The target is a DsbA family protein from Streptomyces, and the sequence used may be just one domain of it. The site is a largely helical surface where nonpolar side chains lie among acidic residues and arginines. The binder is a 64-residue minibinder with two helices facing that surface.

Target sequence: MSDSSPARVVLDVWCELQCTDCRAALTDLRALRERYGDRLEQRLRHFPLAKHKHAYAAAQAAEEAAEQGRGWEYAEALLVRAEDLAARGEPVLLEVARELGLDAEEFDTALIDGRHLLAVDADQAEGRAIGVTGTPTYVIGDERLDGGKSQAGLRERIQEIADRLLASAGDA

Starting binder: QSEAELEKIIKERKKRVKERLEKDLEEYIKKNKNPEDIKTFKENIPEFMEQAPERLRERYRRKQ

The two are predicted to dock like this:
């Protein structure tokens, strides 16, 4: 049996880690991971909203968690605690890092030394350039899908696009 | 432990972060050509690098 199937589709998820609509989206993201496995790469793209006091710090924290190998696990844990993050800020970022077994000393340093500053800023600028105005927003192929405005049929639409792109990669 | 050792740690951190931010800026410029964003990012790196050492000292001293 050949296992050469390198075709992969990217789903960019423009997300803000205090956003409860992004928390609501986790069910769909998990289902998509289960359905596609490695054939669909979900990328966390940061879009910190100015109205959320701790969103920018949370985005930098998620980048550090990703560098330590647990980016989506960290982001999901923060989203589950969005109200706690909104109320307490940085202590929550560190608590989640410790709960996931991350290197807490390096994590604490990463929150303040600026190493992830541009990664977050670049995601936000790219989001604005492609028309992202709220979170979550999905980009797959040439389509941008608003996940915060309407839930109806969104996972199914992403599946339709992914299936089409995977079939097209096989034809190429 | 000593102030000299602390300053060495901070100096090495600053160097690594600066190199990292400069690399990230190069990658950003390849992907995004908005002159205002590029200008803003170029201005932010030096300003942040000036502030970071005191924040790092503060964190280090609080850790027992």
């Amino acid at each position: 049996m050949s296992d050469s199937s390198p075709a992969r589709v990217v789903l960019d998820v423009w997300c803000e880690l205090q956003c409860t609509d992004c928390r609501a989206a986790l069910t769909d993201l998990r289902a998509l991971r289960e359905r596609y496995g490695d054939r669909l790469e979900q990328r966390l793209r940061h879009f910190p909203l100015a109205k959320h006091k701790h969103a920018y710090a949370a985005a930098q924290a998620a980048e550090e968690a990703a560098e330590q190998g647990r980016g989506w696990e960290y982001a999901e844990a923060l989203l589950v605690r969005a109200e706690d993050l909104a109320a307490r800020g940085e202590p929550v970022l560190l608590e989640v890092a410790r709960e996931l077994g991350l290197d807490a000393e390096e994590f604490d340093t990463a929150l303040i030394d600026g190493r992830h500053l541009l990664a977050v800023d670049a995601d936000q600028a790219e989001g604005r350039a492609i028309g992202v105005t709220g979170t979550p927003t999905y980009v797959i192929g040439d389509e941008r899908l608003d996940g915060g405005k309407s839930q109806a049929g969104l996972r199914e639409r992403i599946q339709e696009i992914a299936d089409r792109l995977l079939a097209s990669a096989g034809d190429a | 432990q000593s102030e000299a050792e602390l300053e060495k740690i901070i100096k090495e951190r600053k160097k690594r972060v600066k190199e990292r931010l400069e690399k990230d800026l190069e990658e950003y410029i390849k992907k995004n050509k908005n002159p205002e964003d590029i200008k803003t990012f170029k201005e932010n790196i030096p300003e942040f690098m000036e502030q970071a050492p005191e924040r790092l000292r503060e964190r280090y001293r609080r850790k027992q």

All structures and changes in binding described here are predictions, not measurements. Mutated residues always belong to the binder, and the partners they touch belong to the target unless stated otherwise.

The first candidate makes V17→I, N32→I and R59→Y. In the starting design, V17 rests against D113 and R115, N32 grazes A125 from a loop, and R59 forms salt bridges with E90 and D108 while lying on I112. The candidate scores above the start. I17 keeps the same partners, I32 brushes A122 and A125, and Y59 hydrogen bonds to D108 while covering T109 and I112. Elsewhere, the binder's Y28 gains L118 and A119, and its N44 hydrogen bonds to D121. Added nonpolar contact may outweigh the lost salt bridges, though no single mutation can be credited. All three carry forward in the running best.

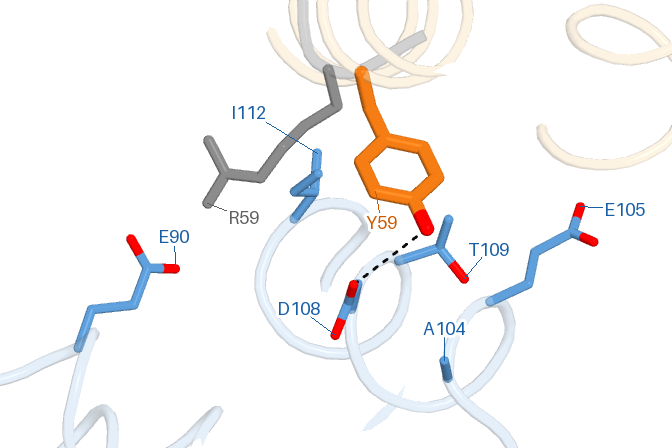
R59→Y near the target's E90, D108, T109 and I112, with the old side chain gray, the new one orange and target residues blue. Here and below, any dashes link polar atoms that lie close in one sampled model; the text follows the consensus of the predictions, so the two can differ.

Next come I17→M, I45→L and Y60→M. I17 touches D113 and R115, I45 sits on L118, and Y60 hydrogen bonds to E105. This set scores far below the running best, and the complex cannot be modelled with confidence. The replacements are all nonpolar, so the trouble may be their shape or the lost tyrosine hydrogen bond.

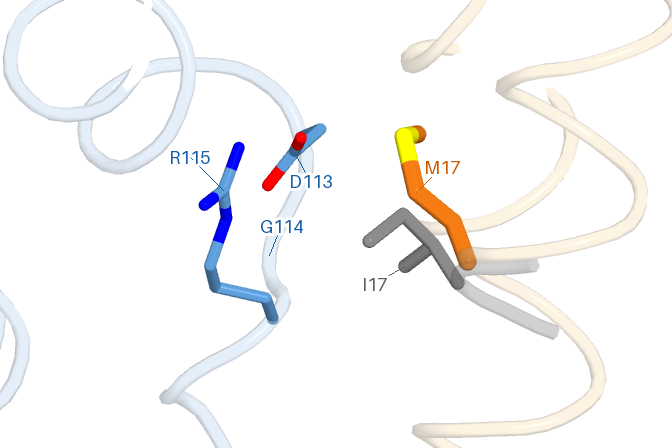
I17→M laid onto the earlier pose, beside the target's D113, G114 and R115.

Another candidate combines R13→H, Y28→F and D37→A. R13 forms salt bridges with E106 and D113, Y28 covers L118, A119 and A122, and D37 pairs with R128. The combination is computed to be unfavorable. H13 still hydrogen bonds to D113 and F28 keeps L118 and A122, but A37 has no lasting partner, and the binder's N44 loses its bond to D121. Giving up charge pairs at both ends of the site probably contributes.

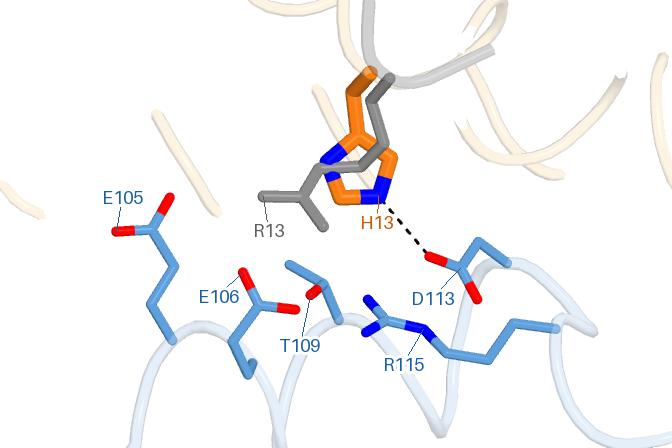
R13→H among the target's E106, T109, D113 and R115.

F48→H and L56→V alter the second helix, where F48 lies against G114 and L117, and L56 against T109 and I112. A much weaker binder is expected. H48 keeps L117, reaches the target's Y56 and hydrogen bonds to D121, but V56 scarcely reaches I112 and the binder's D37 loses R128. A new hydrogen bond apparently cannot make up for these losses.

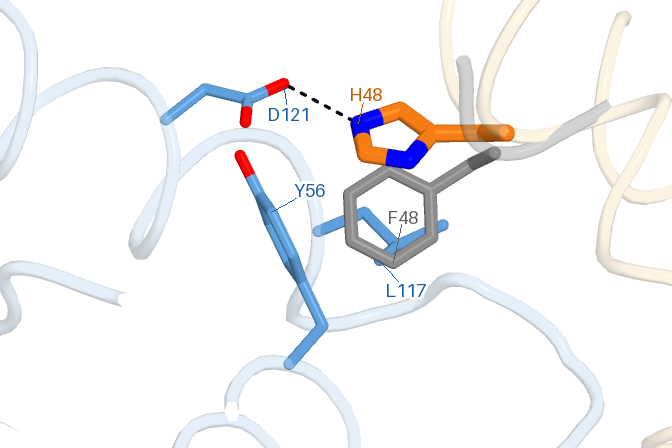
F48→H with the old binder laid onto the new pose, near the target's Y56, L117 and D121.

R13→H is now paired with R55→E. R13 pairs with E106 and D113, and R55 leans on I112. The pair scores far below the running best, with no reliable placement on the target. Both mutations remove positive charge near an acidic stretch, which the glutamate may also repel.

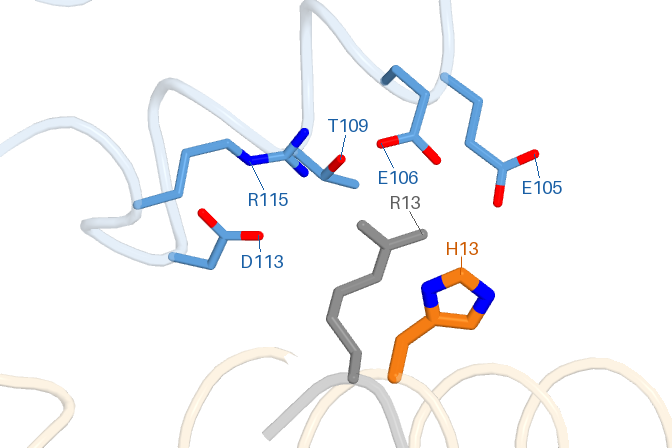
R13→H laid onto the earlier pose, near the target's E106, T109 and D113.

L21→N and F48→L change one residue on each helix. L21 contacts R115 and L118, while F48 covers G114 and L117. The change is computed to be strongly unfavorable, and the binding geometry becomes uncertain. Asparagine is polar and leucine lacks a flat ring, so the middle of the interface probably loses nonpolar cover.

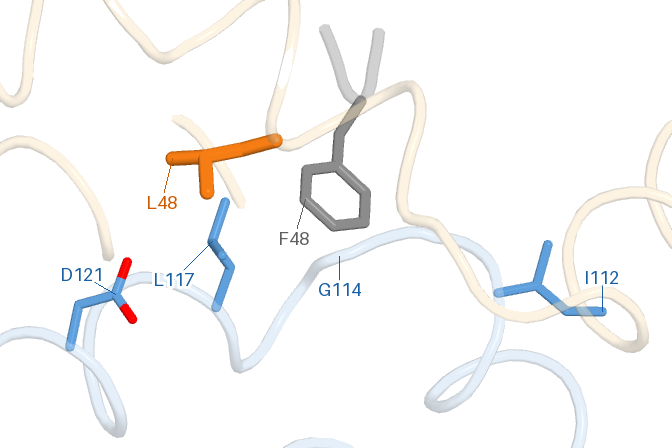
F48→L laid onto the earlier pose, near the target's I112, G114 and L117.

The next candidate carries R20→L, Y28→F and Y59→K. R20 pairs with E67 and lies along R115, Y28 covers L118, A119 and A122, and Y59 hydrogen bonds to D108. It is expected to bind far more weakly, and no dependable complex emerges. Lysine could in principle pair with D108, but the loss of the Y59 ring or the R20 salt bridge may matter more.

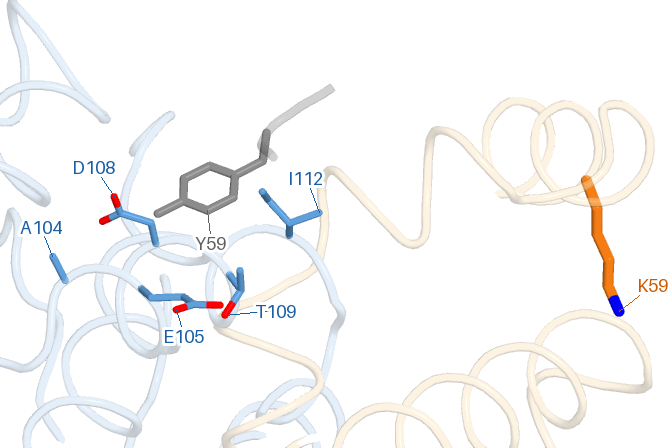
Y59→K laid onto the earlier pose, near the target's D108, T109 and I112.

R20→L and F48→H are then tried together, replacing the partner of E67 and the ring over G114 and L117. The candidate scores far below the running best and has no trustworthy pose. Each mutation has appeared in another unfavorable set, but neither has been tried alone, so their shares remain unknown.

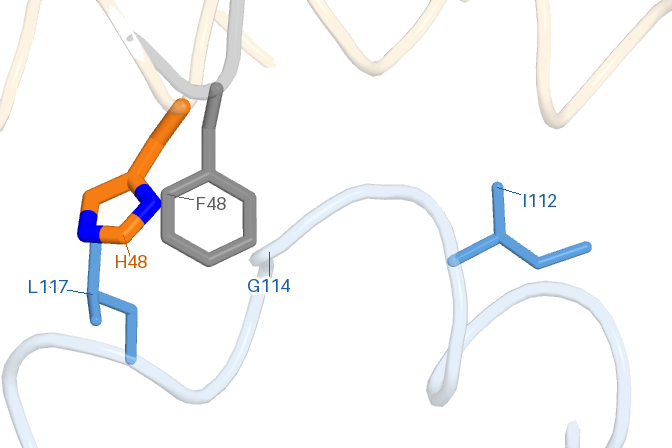
F48→H laid onto the earlier pose, near the target's I112, G114 and L117.

I17→E, R20→K and Y28→R all fall on the first helix. I17 touches D113 and R115, R20 pairs with E67, and Y28 rests on L118, A119 and A122. The trio is computed to be highly unfavorable, leaving the binder's position unresolved. Lysine preserves the charge at 20, but glutamate would sit beside the acidic D113, and arginine would put a charge on a nonpolar patch.

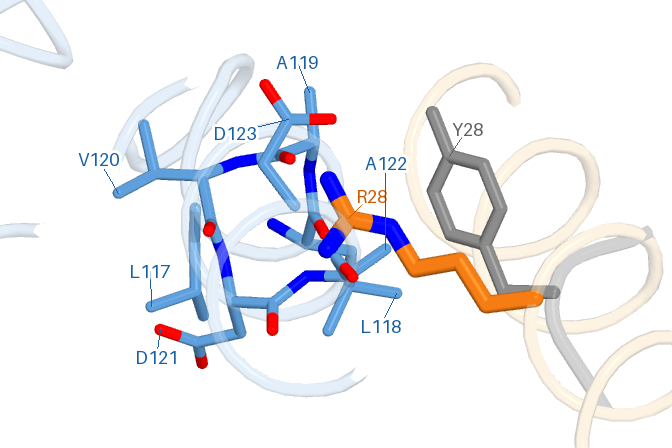
Y28→R laid onto the earlier pose, near the target's L118, A119 and A122.

With R20→M and R55→K, two arginines are exchanged, one paired with E67 and one resting on I112. The expected result is a far weaker binder, without a credible docked structure. Both replacements are long and flexible, which suggests that reach cannot substitute for arginine's flat, hydrogen-bonding tip in at least one of these places.

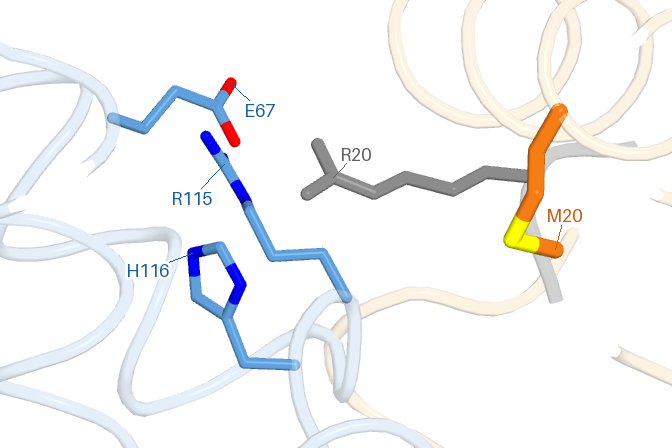
R20→M laid onto the earlier pose, near the target's E67, R115 and H116.

R16→I and I32→V affect the margins. R16 sits near the like-charged R115, and I32 only brushes A122 and A125. This candidate scores below the running best. Neither new residue holds a contact, and the binder also loses its R13 salt bridge to D113 and its L21 contact with L118. Its R20 now lies close to R115, so the repulsion may simply have moved.

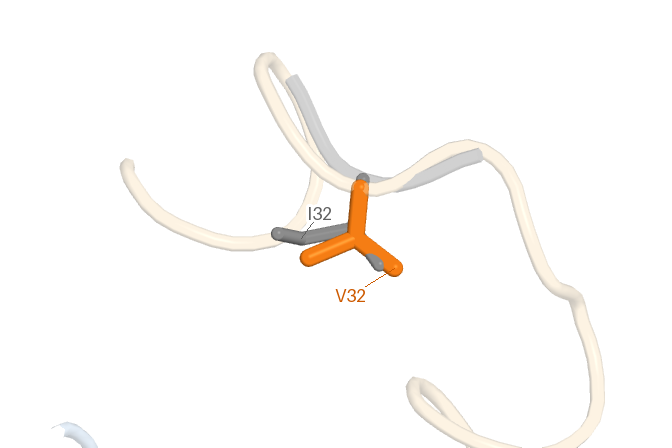
I32→V with the old binder laid onto the new pose and no target residue close enough to draw.

R13→S and R55→W replace the arginine bridging E106 and D113 and the one lying on I112. They are computed to be very unfavorable, and the model settles on no convincing complex. Serine is too short and uncharged to keep those salt bridges, and tryptophan may be too bulky for its place.

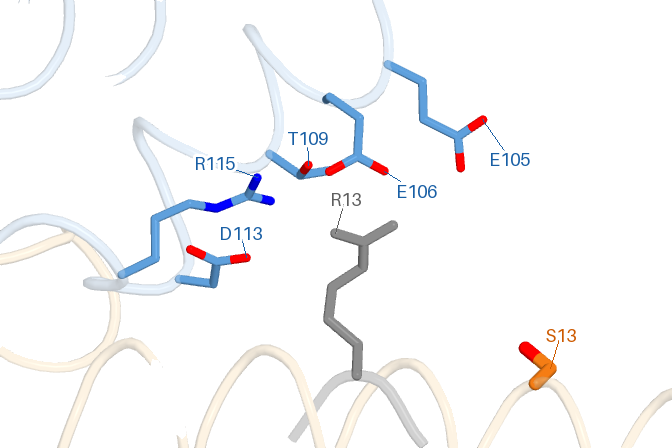
R13→S laid onto the earlier pose, near the target's E106, T109 and D113.

R20→E, Y28→L and R55→A follow. The old residues touch E67 and R115, the patch around L118, and I112, respectively. The candidate scores far below the running best, with no well-defined pose. A negative charge facing E67 and smaller side chains over two nonpolar spots are all plausible causes.

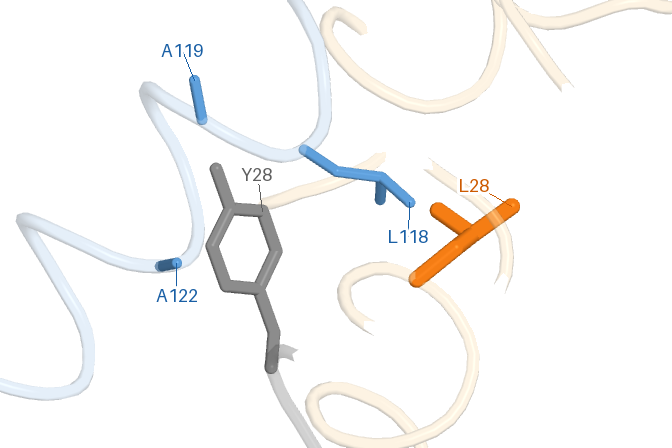
Y28→L laid onto the earlier pose, near the target's L118, A119 and A122.

In M49→H with Y59→T, the methionine barely reaches D113, while the tyrosine spans D108, T109 and I112. Much weaker binding is expected, and the complex is again too uncertain to inspect. Threonine keeps a hydroxyl but probably cannot span the same surface, although the histidine may also contribute.

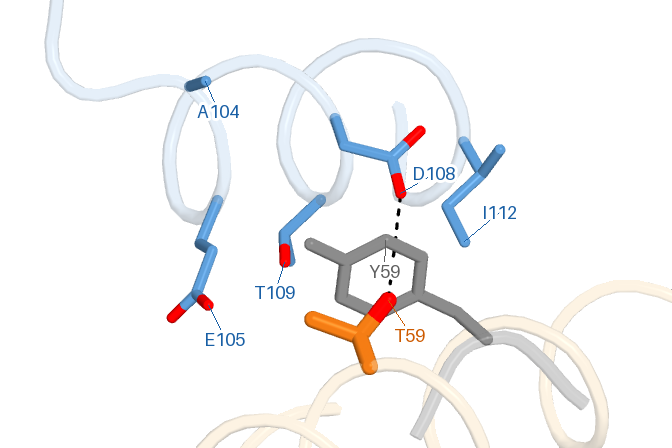
Y59→T near the target's D108, T109 and I112.

T40→E and P46→A change two residues of the second helix that have no stable contact with the target. The pair scores far above the running best. E40 forms a salt bridge with R128, despite lying near the acidic D121, while A46 remains out of contact. The binder's Y28 gains D121, F41 gains L117 and N44 gains the target's Y56, though a few contacts with L118, A119 and A122 lapse. The new charge pair may help, as may replacing proline, which disrupts a helix's backbone hydrogen bonds. The two effects cannot be separated, and both mutations join the running best.

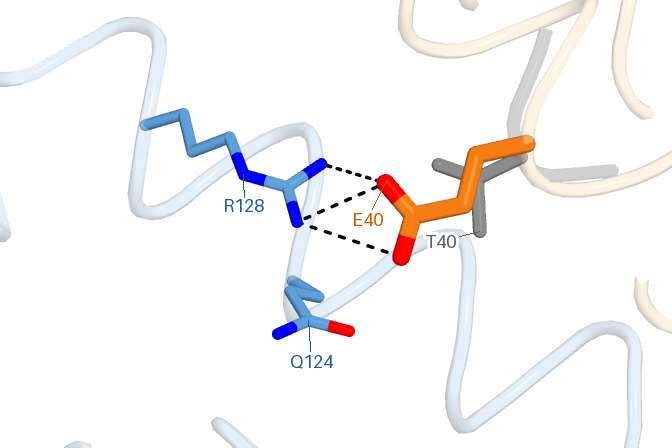
T40→E with the old binder laid onto the new pose, near the target's Q124 and R128.

On this new background come I32→E and F48→Y. I32 now rests on A125, and F48 on D113, G114 and L117. The candidate is computed to be strongly unfavorable. Y48 keeps those partners and adds hydrogen bonds to the backbone of L111, I112 and G114, while E32 only grazes A125. The binder's Y28 loses D121, and F41 shifts from L117 toward A125. Burying a hydroxyl or charging position 32 may cost more than the new bonds return, but the contacts do not fully explain so large a drop.

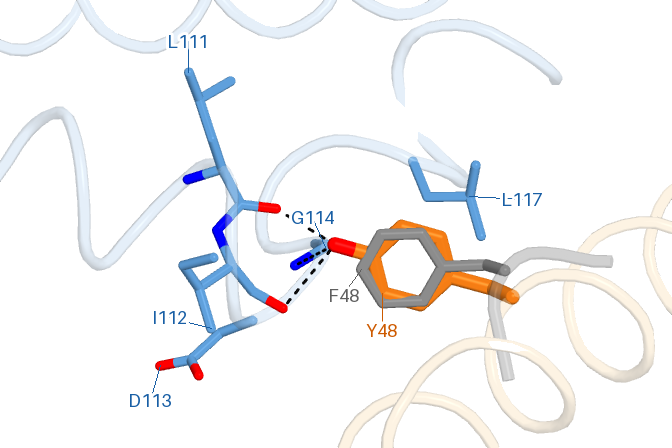
F48→Y beside the target's L111, I112, D113, G114 and L117.

Another candidate makes R13→L, D24→E and L56→Y. R13 pairs with D113, D24 lies against L118, and L56 against I112. It is expected to be a weaker binder than the running best. L13 and E24 make only glancing contact with I112 and L118, respectively, and the binder's new Y56 keeps I112 without adding a partner. The lost salt bridge and looser fit are likely contributors.

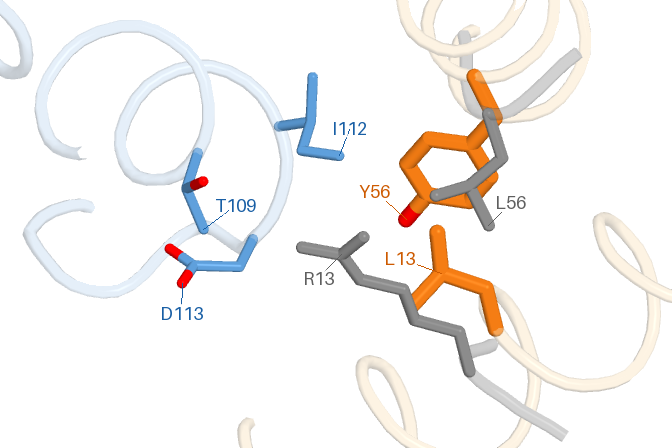
R13→L and L56→Y near the target's T109, I112 and D113.

R20→D is combined with R55→W. In the running best, R20 hydrogen bonds to the backbone of D113 and G114, and R55 lies on I112. The candidate scores far below it and yields no reliable pose. Aspartate lacks arginine's reach and hydrogen bond donors, and tryptophan may again fit poorly.

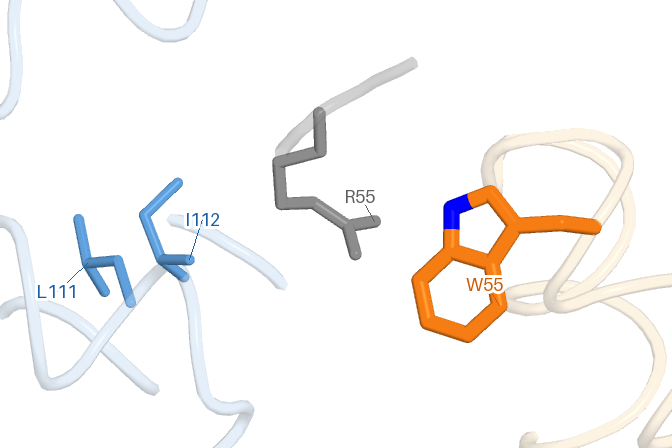
R55→W laid onto the earlier pose, near the target's L111 and I112.

The best design overall carries V17→I, N32→I, T40→E, P46→A and R59→Y. It scores far above the start, and its interface is predicted with confidence.

Final binder: QSEAELEKIIKERKKRIKERLEKDLEEYIKKIKNPEDIKEFKENIAEFMEQAPERLREYYRRKQ

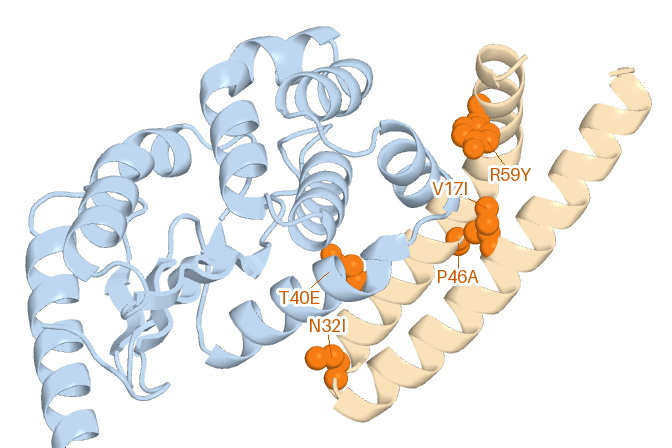
The whole final complex, with the target pale blue, the binder pale orange and side chains that differ from the start as orange spheres.

For this target, the predictions favor a nonpolar center with matched charges around it. The binder's L21, Y28, F41 and F48 cover the surface formed by G114, L117, L118 and A122, with I17 against D113 and I32 on A125. The target's I112 is met by R55, L56 and Y59, whose hydroxyl now bonds to T109. On the acidic side, the favored design uses arginines: R13 for D113, R20 for the backbone of D113 and G114, and R62 for D108. At the other end, the acidic D37 and E40 pair with R128, while N44 hydrogen bonds to D121 and alanine takes the place of the helical proline at 46.

The predictions disfavor candidates that replace the arginines at 13, 20 or 55, shrink the rings at 28, 48 or 59, or put polar groups into nonpolar contacts, even when new hydrogen bonds appear. Because every candidate changes several residues, these preferences are inferences from combinations, and whether any design really binds remains unknown.